# Substitutions in a nanobody against a bacterial SRPBCC family protein

The target is a bacterial SRPBCC family protein: MATIRSHARVHRNADDVWKVIGDPTRIVQWFPGVTAVTVEDNIRTLTLAAGLPVFEEIVTLDNRMRRFQYRITGPLPVKYHLGTMDVIEDGEPGCLLMYSTEISPDPMAFVLDGVISEGIENLARMLNDHTEDER

The starting nanobody, numbered sequentially and not by an antibody scheme, is: QVQLQESGGGLVQAGGSLRLSCAASGRTLSIYKMGWFRQAPGTEREFVAAIRWSDGSTYYADSVKGRFTISIDKAKNTVYLQMNSLKPEDTAVYYCAAPRESLLLDLGIYWGQGTQVTVSS

Backbone model:
């Protein structure tokens, strides 16, 4: 069992950030390698590049705490997985994104750590007001 | 594809030191981190240490923190594991690892062949 955690600071208010994170279908906009997403009830299905599916169960979606939790149910070779995203208000227009994962076996943590770190960096970049123009 | 080759294993007395090397070859421009794992007979392969290519950030298992140091030579596509204050519990086959860029190809990790480290009391 491994615990991996990444964080990023976003210079937007937490409610605006939560509109993206708290919508399970928006992962396609920020998580690297995801090309499609469907959600039916509490099951989220991701499509990765070249068509590989990843099946997930939504465990927690709490709009008041701004917490989203999910677990991978297959076909990736995880023995255990629980992913947690939190949006934590940090005064002024800002918040801290926390993305943590409890996972086994260790090799899967090694792979997923890089993916979640890239994902949260992409999300933070997208949400911060760093666009050069408005096109 | 990426090929990984470990070297530097051997027999050492408790309290001693060893330095492992892992050279990467092939399609190495896609490497964004490398790491070390180890496996003792009858156990699962466990994480030891990792280093990120971009900023040199290092990560260690609690059992080796303060005793082992991972480092890289980007010009040679080589990662090193300096193992100090070795204990009999560190006895294992040590594997170098690099993640694949895609989850499409099973496990998503390139592995080396392994190098044996034996720590005698």
């Amino acid at each position: 069992m491994a615990t991996i955690r990444s964080h990023a600071r976003v210079h937007r208010n937490a409610d605006d950030v939560w509109k993206v994170i708290g919508d399970p279908t928006r992962i396609v906009q920020w998580f690297p390698g995801v090309t499609a997403v469907t959600v039916e009830d509490n099951i989220r299905t991701l499509t990765l590049a070249a068509g590989l599916p990843v099946f997930e169960e939504i465990v927690t979606l709490d709009n008041r705490m701004r917490r989203f939790q999910y677990r991978i149910t297959g076909p990736l070779p995880v023995k255990y997985h629980l992913g947690t995203m939190d949006v934590i208000e940090d005064g002024e227009p800002g918040c801290l994104l926390m993305y943590s994962t409890e996972i086994s076996p260790d090799p899967m943590a090694f792979v997923l750590d890089g993916v979640i770190s890239e994902g949260i960096e992409n999300l933070a970049r997208m949400l911060n007001d760093h666009t050069e123009d408005e096109r | 594809q990426v090929q990984l080759q470990e070297s530097g294993g051997g027999l050492v007395q408790a309290g001693g030191s060893l330095r492992l090397s892992c050279a990467a070859s092939g399609r190495t421009l896609s490497i964004y981190k490398m790491g070390w794992f180890r496996q003792a007979p009858g156990t699962e392969r466990e994480f030891v240490a990792a280093i990120r290519w971009s900023d040199g950030s290092t990560y260690y298992a609690d059992s080796v923190k303060g005793r082992f140091t991972i480092s890289i030579d980007k010009a040679k596509n080589t990662v090193y594991l300096q193992m100090n204050s070795l204990k009999p519990e560190d006895t294992a086959v040590y594997y170098c690892a690099a993640p694949r860029e895609s989850l499409l190809l099973d496990l998503g990790i390139y592995w080396g062949q392994g190098t044996q480290v034996t720590v005698s009391s």

All structures and binding effects here come from computation, not from experiment.

Variant 1. The nanobody receives M34F+P99V+D106G+L107F. Its P99 rests on target F110, M34 and L107 only graze the target, and D106 has no lasting contact. The variant ranks higher and becomes the reference. V99 now reaches target V111 as well as F110, and F107 lies against target L76, V111 and L112. Better hydrophobic coverage by CDR3 is the likely reason, though no single substitution can be credited.

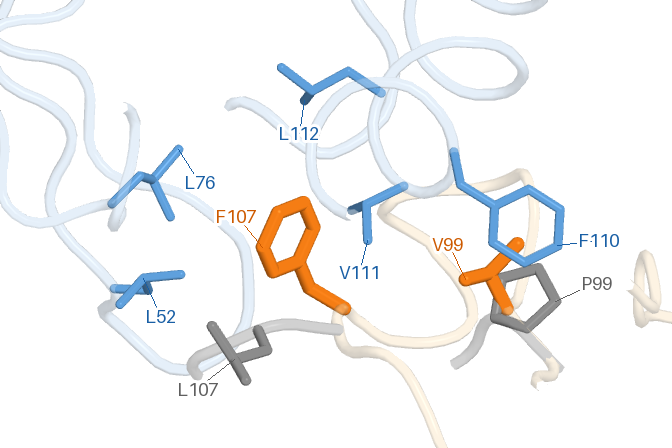
Nanobody L107F and P99V near target L76, F110, V111 and L112, with old side chains gray, new ones orange and target residues blue. Here and below, any dashes link polar atoms that lie close in one sampled model; the text goes by what most predictions agree on, which may be fewer bonds.

Variant 2. F34K+G35D+A98Y changes three nanobody residues that each brush target F110. Predicted binding is far weaker, and no reliable complex emerges. Charge and bulk may be hard to accommodate beside that aromatic ring, or may disturb the nanobody's own fold.

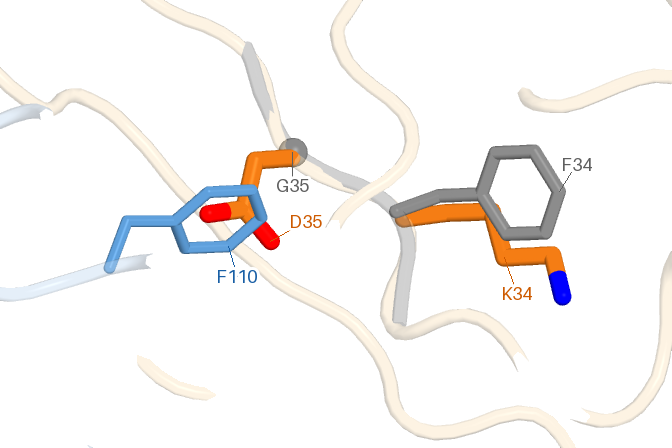
G35D and F34K, overlaid on the reference pose near target F110.

Variant 3. In I31N+E101V+L104A, the outgoing I31 has no stable partner, E101 skims target G114, V115 and E118, and L104 leans on target P32. This set is expected to help and is carried forward. V101 and A104 touch the target only lightly, N31 stays free, and nanobody A50 settles against target F110. The contacts explain little, although removing a negative charge near target E118 may contribute.

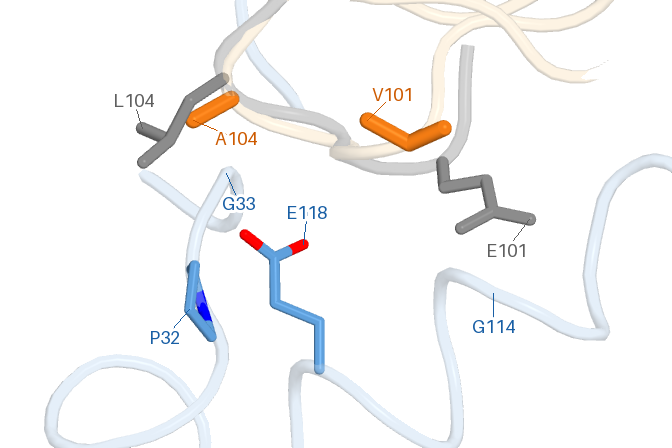
L104A and E101V beside target P32, G33, G114 and E118.

Variant 4. V99P+L103F+L105F+F107L reworks CDR3. In the reference, V99 covers target F110 and V111, L103 meets target F31, G33, L48 and V115, and F107 meets target L52, L76 and V111, while L105 is unengaged. By the model, the variant is much less likely to bind. Its placement is uncertain, but reverting positions 99 and 107 plausibly gives up useful packing.

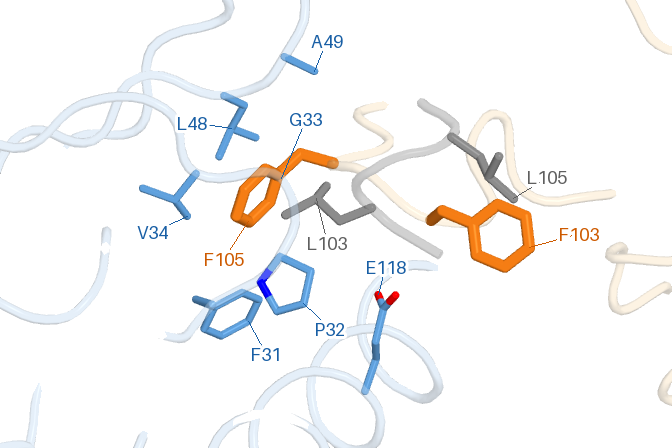
L103F and L105F, overlaid on the reference pose near target F31, P32, G33 and L48.

Variant 5. R100P replaces a CDR3 arginine that makes no persistent contact with the target. The variant is superior by the score and becomes the reference. The proline makes no such contact either. Nanobody F107 picks up target L112, while other contacts lapse, including a hydrogen bond from nanobody S102 to target E118. These shifts do not clearly explain the gain; proline may stiffen the loop in a useful shape.

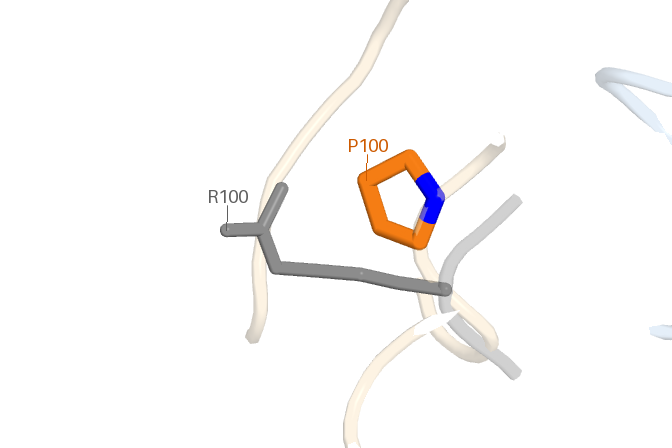
R100P in the nanobody, with no target residue near enough to be drawn.

Variant 6. F107G+G108D replaces the ring that sits against target L48, L76, V111 and L112, along with a glycine that grazes target V111. It ranks far lower. G107 keeps only a trace of contact, D108 finds no partner, and nanobody L103 comes away from target F31, G33 and L48. The ring probably both covers the hydrophobic patch and supports the neighboring loop, though the aspartate may share the blame.

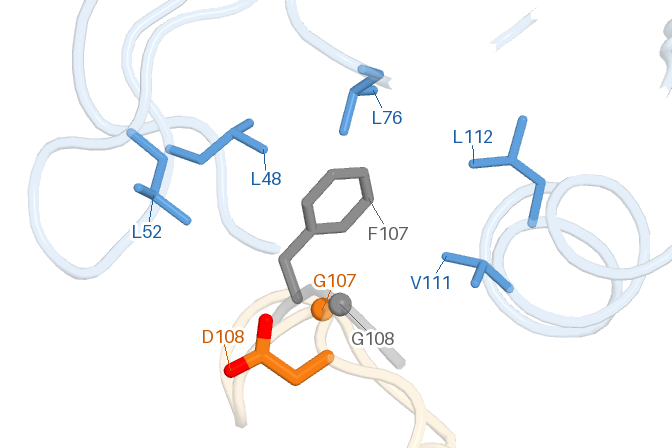
F107G and G108D with target L48, L76, V111 and L112.

Variant 7. G35A+A97Y+L103Q alters two small nanobody residues at the edge of target F110, and the leucine lying on target F31, G33, L48 and V115. The combination is expected to hurt badly, and the model settles on no convincing arrangement. Crowding near target F110 and a polar amide on a greasy surface are both possible causes.

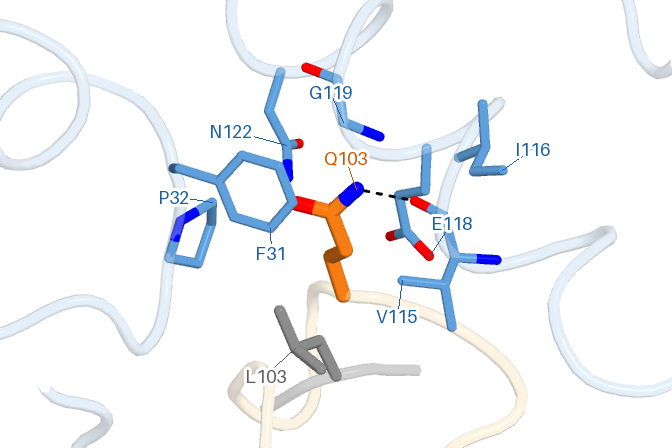
L103Q with target F31, P32, V115 and E118.

Variant 8. The substitutions are K33I+G35F+S102H. Nanobody K33 lies along target F110 and hydrogen-bonds to the backbone of target F110 and D113, while G35 and S102 lightly touch target F110 and E118, respectively. Predicted binding is much weaker, with no dependable structure to inspect. Isoleucine cannot make the lysine's hydrogen bonds, and there may be no room for a ring at position 35.

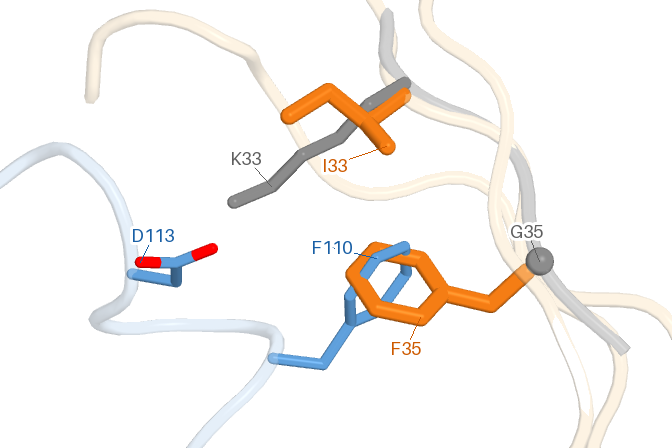
K33I and G35F, overlaid on the reference pose beside target F110 and D113.

Variant 9. K33R+S102L+I109Y changes the same lysine and serine, plus an isoleucine resting on target V111. The variant is far inferior by the score and cannot be placed with confidence. Keeping a positive charge at position 33 is not enough in this combination. Arginine may fit the site poorly, or the other two larger side chains may interfere.

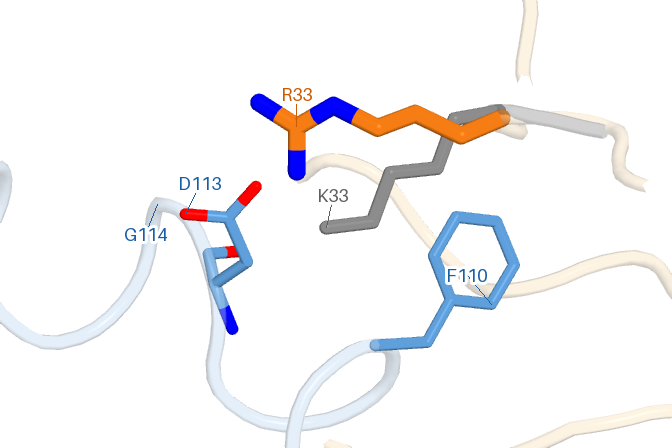
K33R, overlaid on the reference pose near target F110, D113 and G114.

Variant 10. F34M+S102Q+L103F+F107D replaces two marginal contacts, together with L103 and F107, which jointly cover the target patch from F31 and L48 to L76 and V111. The model finds binding far less likely. M34 and Q102 remain marginal, F103 holds only target L48 and V115, and D107 disengages. A carboxylate is a poor match for this nonpolar surface, so position 107 is the leading suspect.

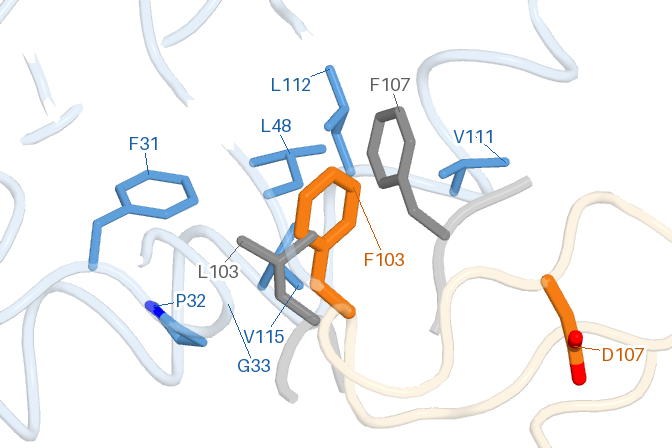
L103F and F107D with target F31, L48, V111 and V115.

Variant 11. V99A+L103F+A104D alters the valine on target F110 and V111, the leucine on target F31, G33, L48 and V115, and an alanine just reaching target G33. The ranking is essentially unchanged, so the reference stays. A99 loses target V111, F103 trades target G33 for L112, and D104 meets target P32 and hydrogen-bonds to the backbone of target G33. Gains and losses may cancel. The result also suggests that L103F alone does not account for variants 4 and 10.

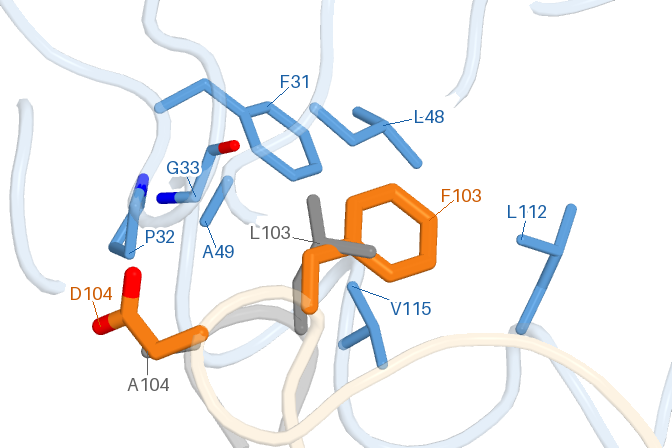
L103F and A104D beside target F31, P32, G33, L48 and L112.

Variant 12. V99L adds one carbon to the side chain seated on target F110 and V111. Predicted binding weakens sharply. L99 contacts target P107 and V111 but leaves F110. Nanobody F37 also loses target F110, although nanobody F47 gains it. The space here seems tightly fitted, so that a longer, differently branched side chain rearranges the packing around the target's ring.

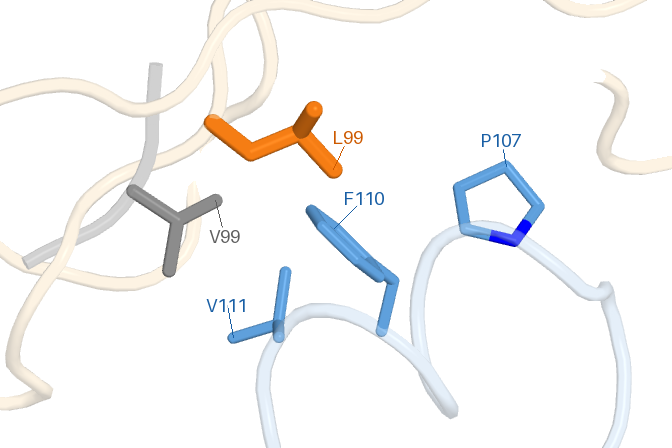
V99L with target P107, F110 and V111.

Variant 13. K33E+G35D+L103S+A104S touches two regions: nanobody K33 and G35 beside target F110, and nanobody L103 and A104 by the target loop from F31 to G33. The variant ranks much lower and yields no trustworthy pose. The new acids could repel target D113, glutamate cannot donate the lysine's hydrogen bonds, and serine offers little of leucine's hydrophobic surface.

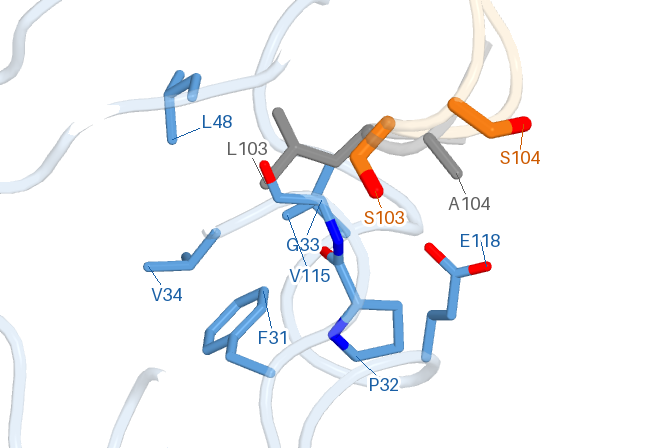
L103S and A104S, overlaid on the reference pose near target F31, G33, L48 and V115.

Variant 14. K33S+L103Y+A104Y exchanges the lysine bonded to the target backbone, the leucine against target F31 and L48, and the alanine near target G33. The set is expected to hurt greatly, and the binding geometry is unresolved. Serine is probably too short to stand in for lysine, and the tyrosines may crowd the site or bury an unpaired hydroxyl.

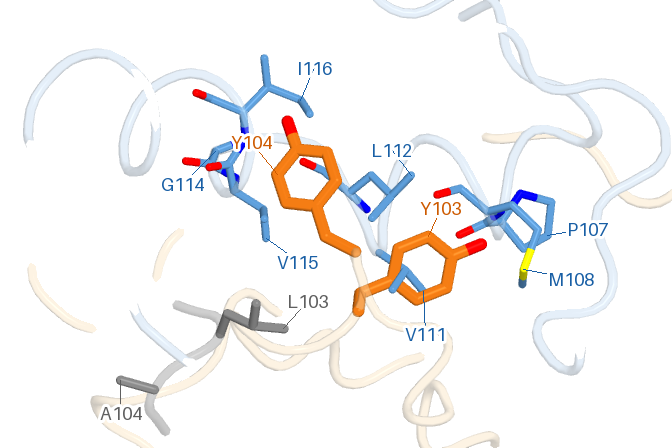
L103Y and A104Y, overlaid on the reference pose with target V111, L112 and V115.

Variant 15. A50K+L103W enlarges a CDR2 alanine adjoining target F110 and the leucine on target F31, G33, L48 and V115. Predicted binding is stronger, and this becomes the reference. K50 lies against target F110 and forms a salt bridge with target D113. W103 spreads over target F31, L48, V111, L112 and V115 and hydrogen-bonds to the V111 backbone, while nanobody S102 regains its bond to target E118. Each substitution pairs packing with a polar interaction, so either or both may be responsible.

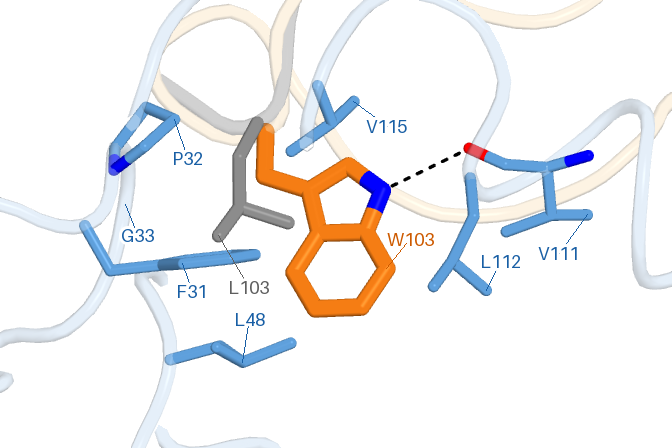
L103W among target F31, L48, V111, L112 and V115.

Variant 16. W103F changes only that tryptophan, which spans the hydrophobic patch and bonds to the backbone of target V111. The variant is inferior by the score. F103 retains target F31, L48, L112 and V115, but loses both the packing and the hydrogen bond at target V111. This suggests that the indole's extra reach, its NH group or both are useful here.

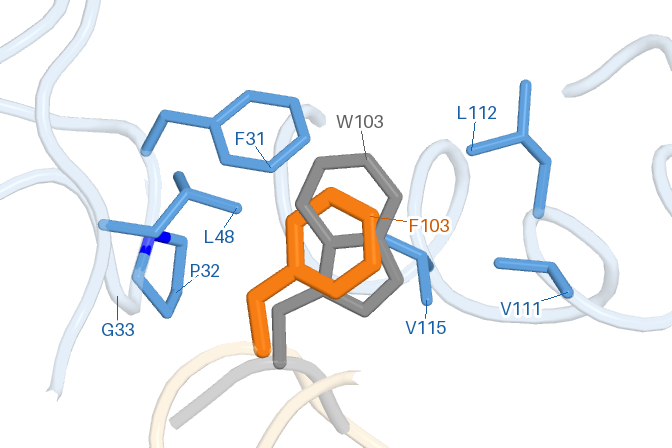
W103F among target F31, L48, V111, L112 and V115.

Variant 17. In S102D+F107W+I109M, the outgoing serine hydrogen-bonds to target E118, the phenylalanine covers target L48, L52, L76 and V111, and the isoleucine touches target P107. The variant ranks lower. W107 adds target V54 and P75, and M109 adds target F110 and V111, but D102 has no partner. Nanobody W103 also leaves target V111 and bonds to the backbone of target P32 instead. Repulsion from target E118, or the shift in W103, may outweigh the extra packing.

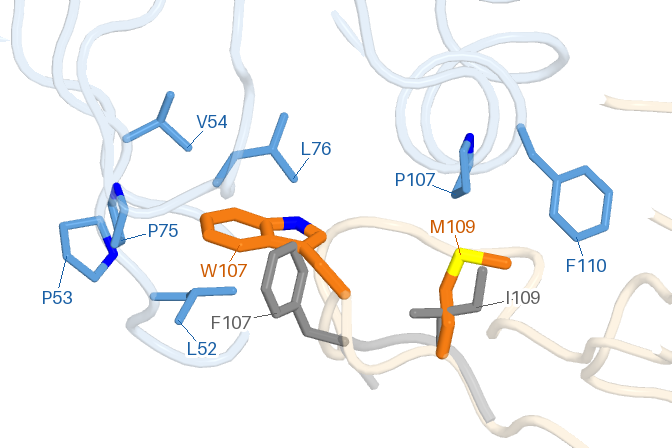
F107W and I109M near target L52, V54, P75, L76, P107 and F110, with the reference overlaid on the new pose.

The best design is variant 15, which ranks far above the start and carries I31N+M34F+A50K+P99V+R100P+E101V+L103W+L104A+D106G+L107F. Its interface is predicted with confidence, and its sequence is: QVQLQESGGGLVQAGGSLRLSCAASGRTLSNYKFGWFRQAPGTEREFVAKIRWSDGSTYYADSVKGRFTISIDKAKNTVYLQMNSLKPEDTAVYYCAAVPVSWALGFGIYWGQGTQVTVSS

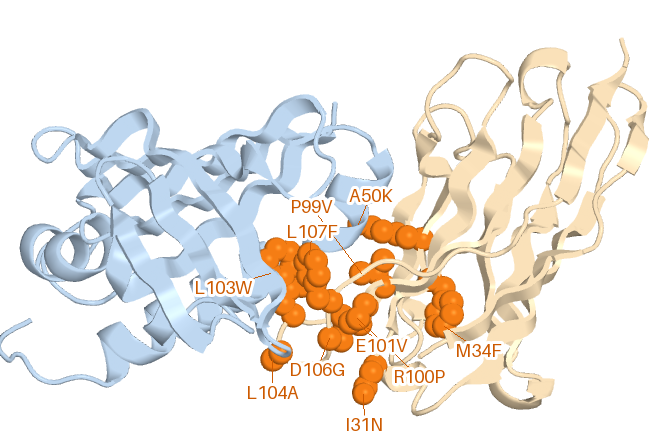
The final complex, with the target pale blue, the nanobody pale orange and side chains that differ from the start as orange spheres.

The predictions favor a binder that fits closely around the target helix bearing P107, F110 and V111. Nanobody F37, A97, V99, I109 and W111 provide that fit, flanked by a backbone hydrogen bond from F47 to target D106 and a salt bridge from E44 to target K79. Valine suits position 99, and alanine is tolerated in one combination. Lysines at 33 and 50 lie along target F110 and make polar contacts with target D113, though neither is tested alone.

On the adjoining hydrophobic patch, around target F31, L48, L76 and V115, the model prefers tryptophan at nanobody position 103 and phenylalanine at 107. Proline is favored at 100, and serine at 102 can hydrogen-bond to target E118.

The clearest substitution to avoid is leucine at 99. Variants that replace K33, enlarge G35, or put small or polar residues at 103 or 107 also rank far lower, although always alongside other substitutions. Extra contact alone does not ensure stronger predicted binding, particularly when it displaces interactions already in place.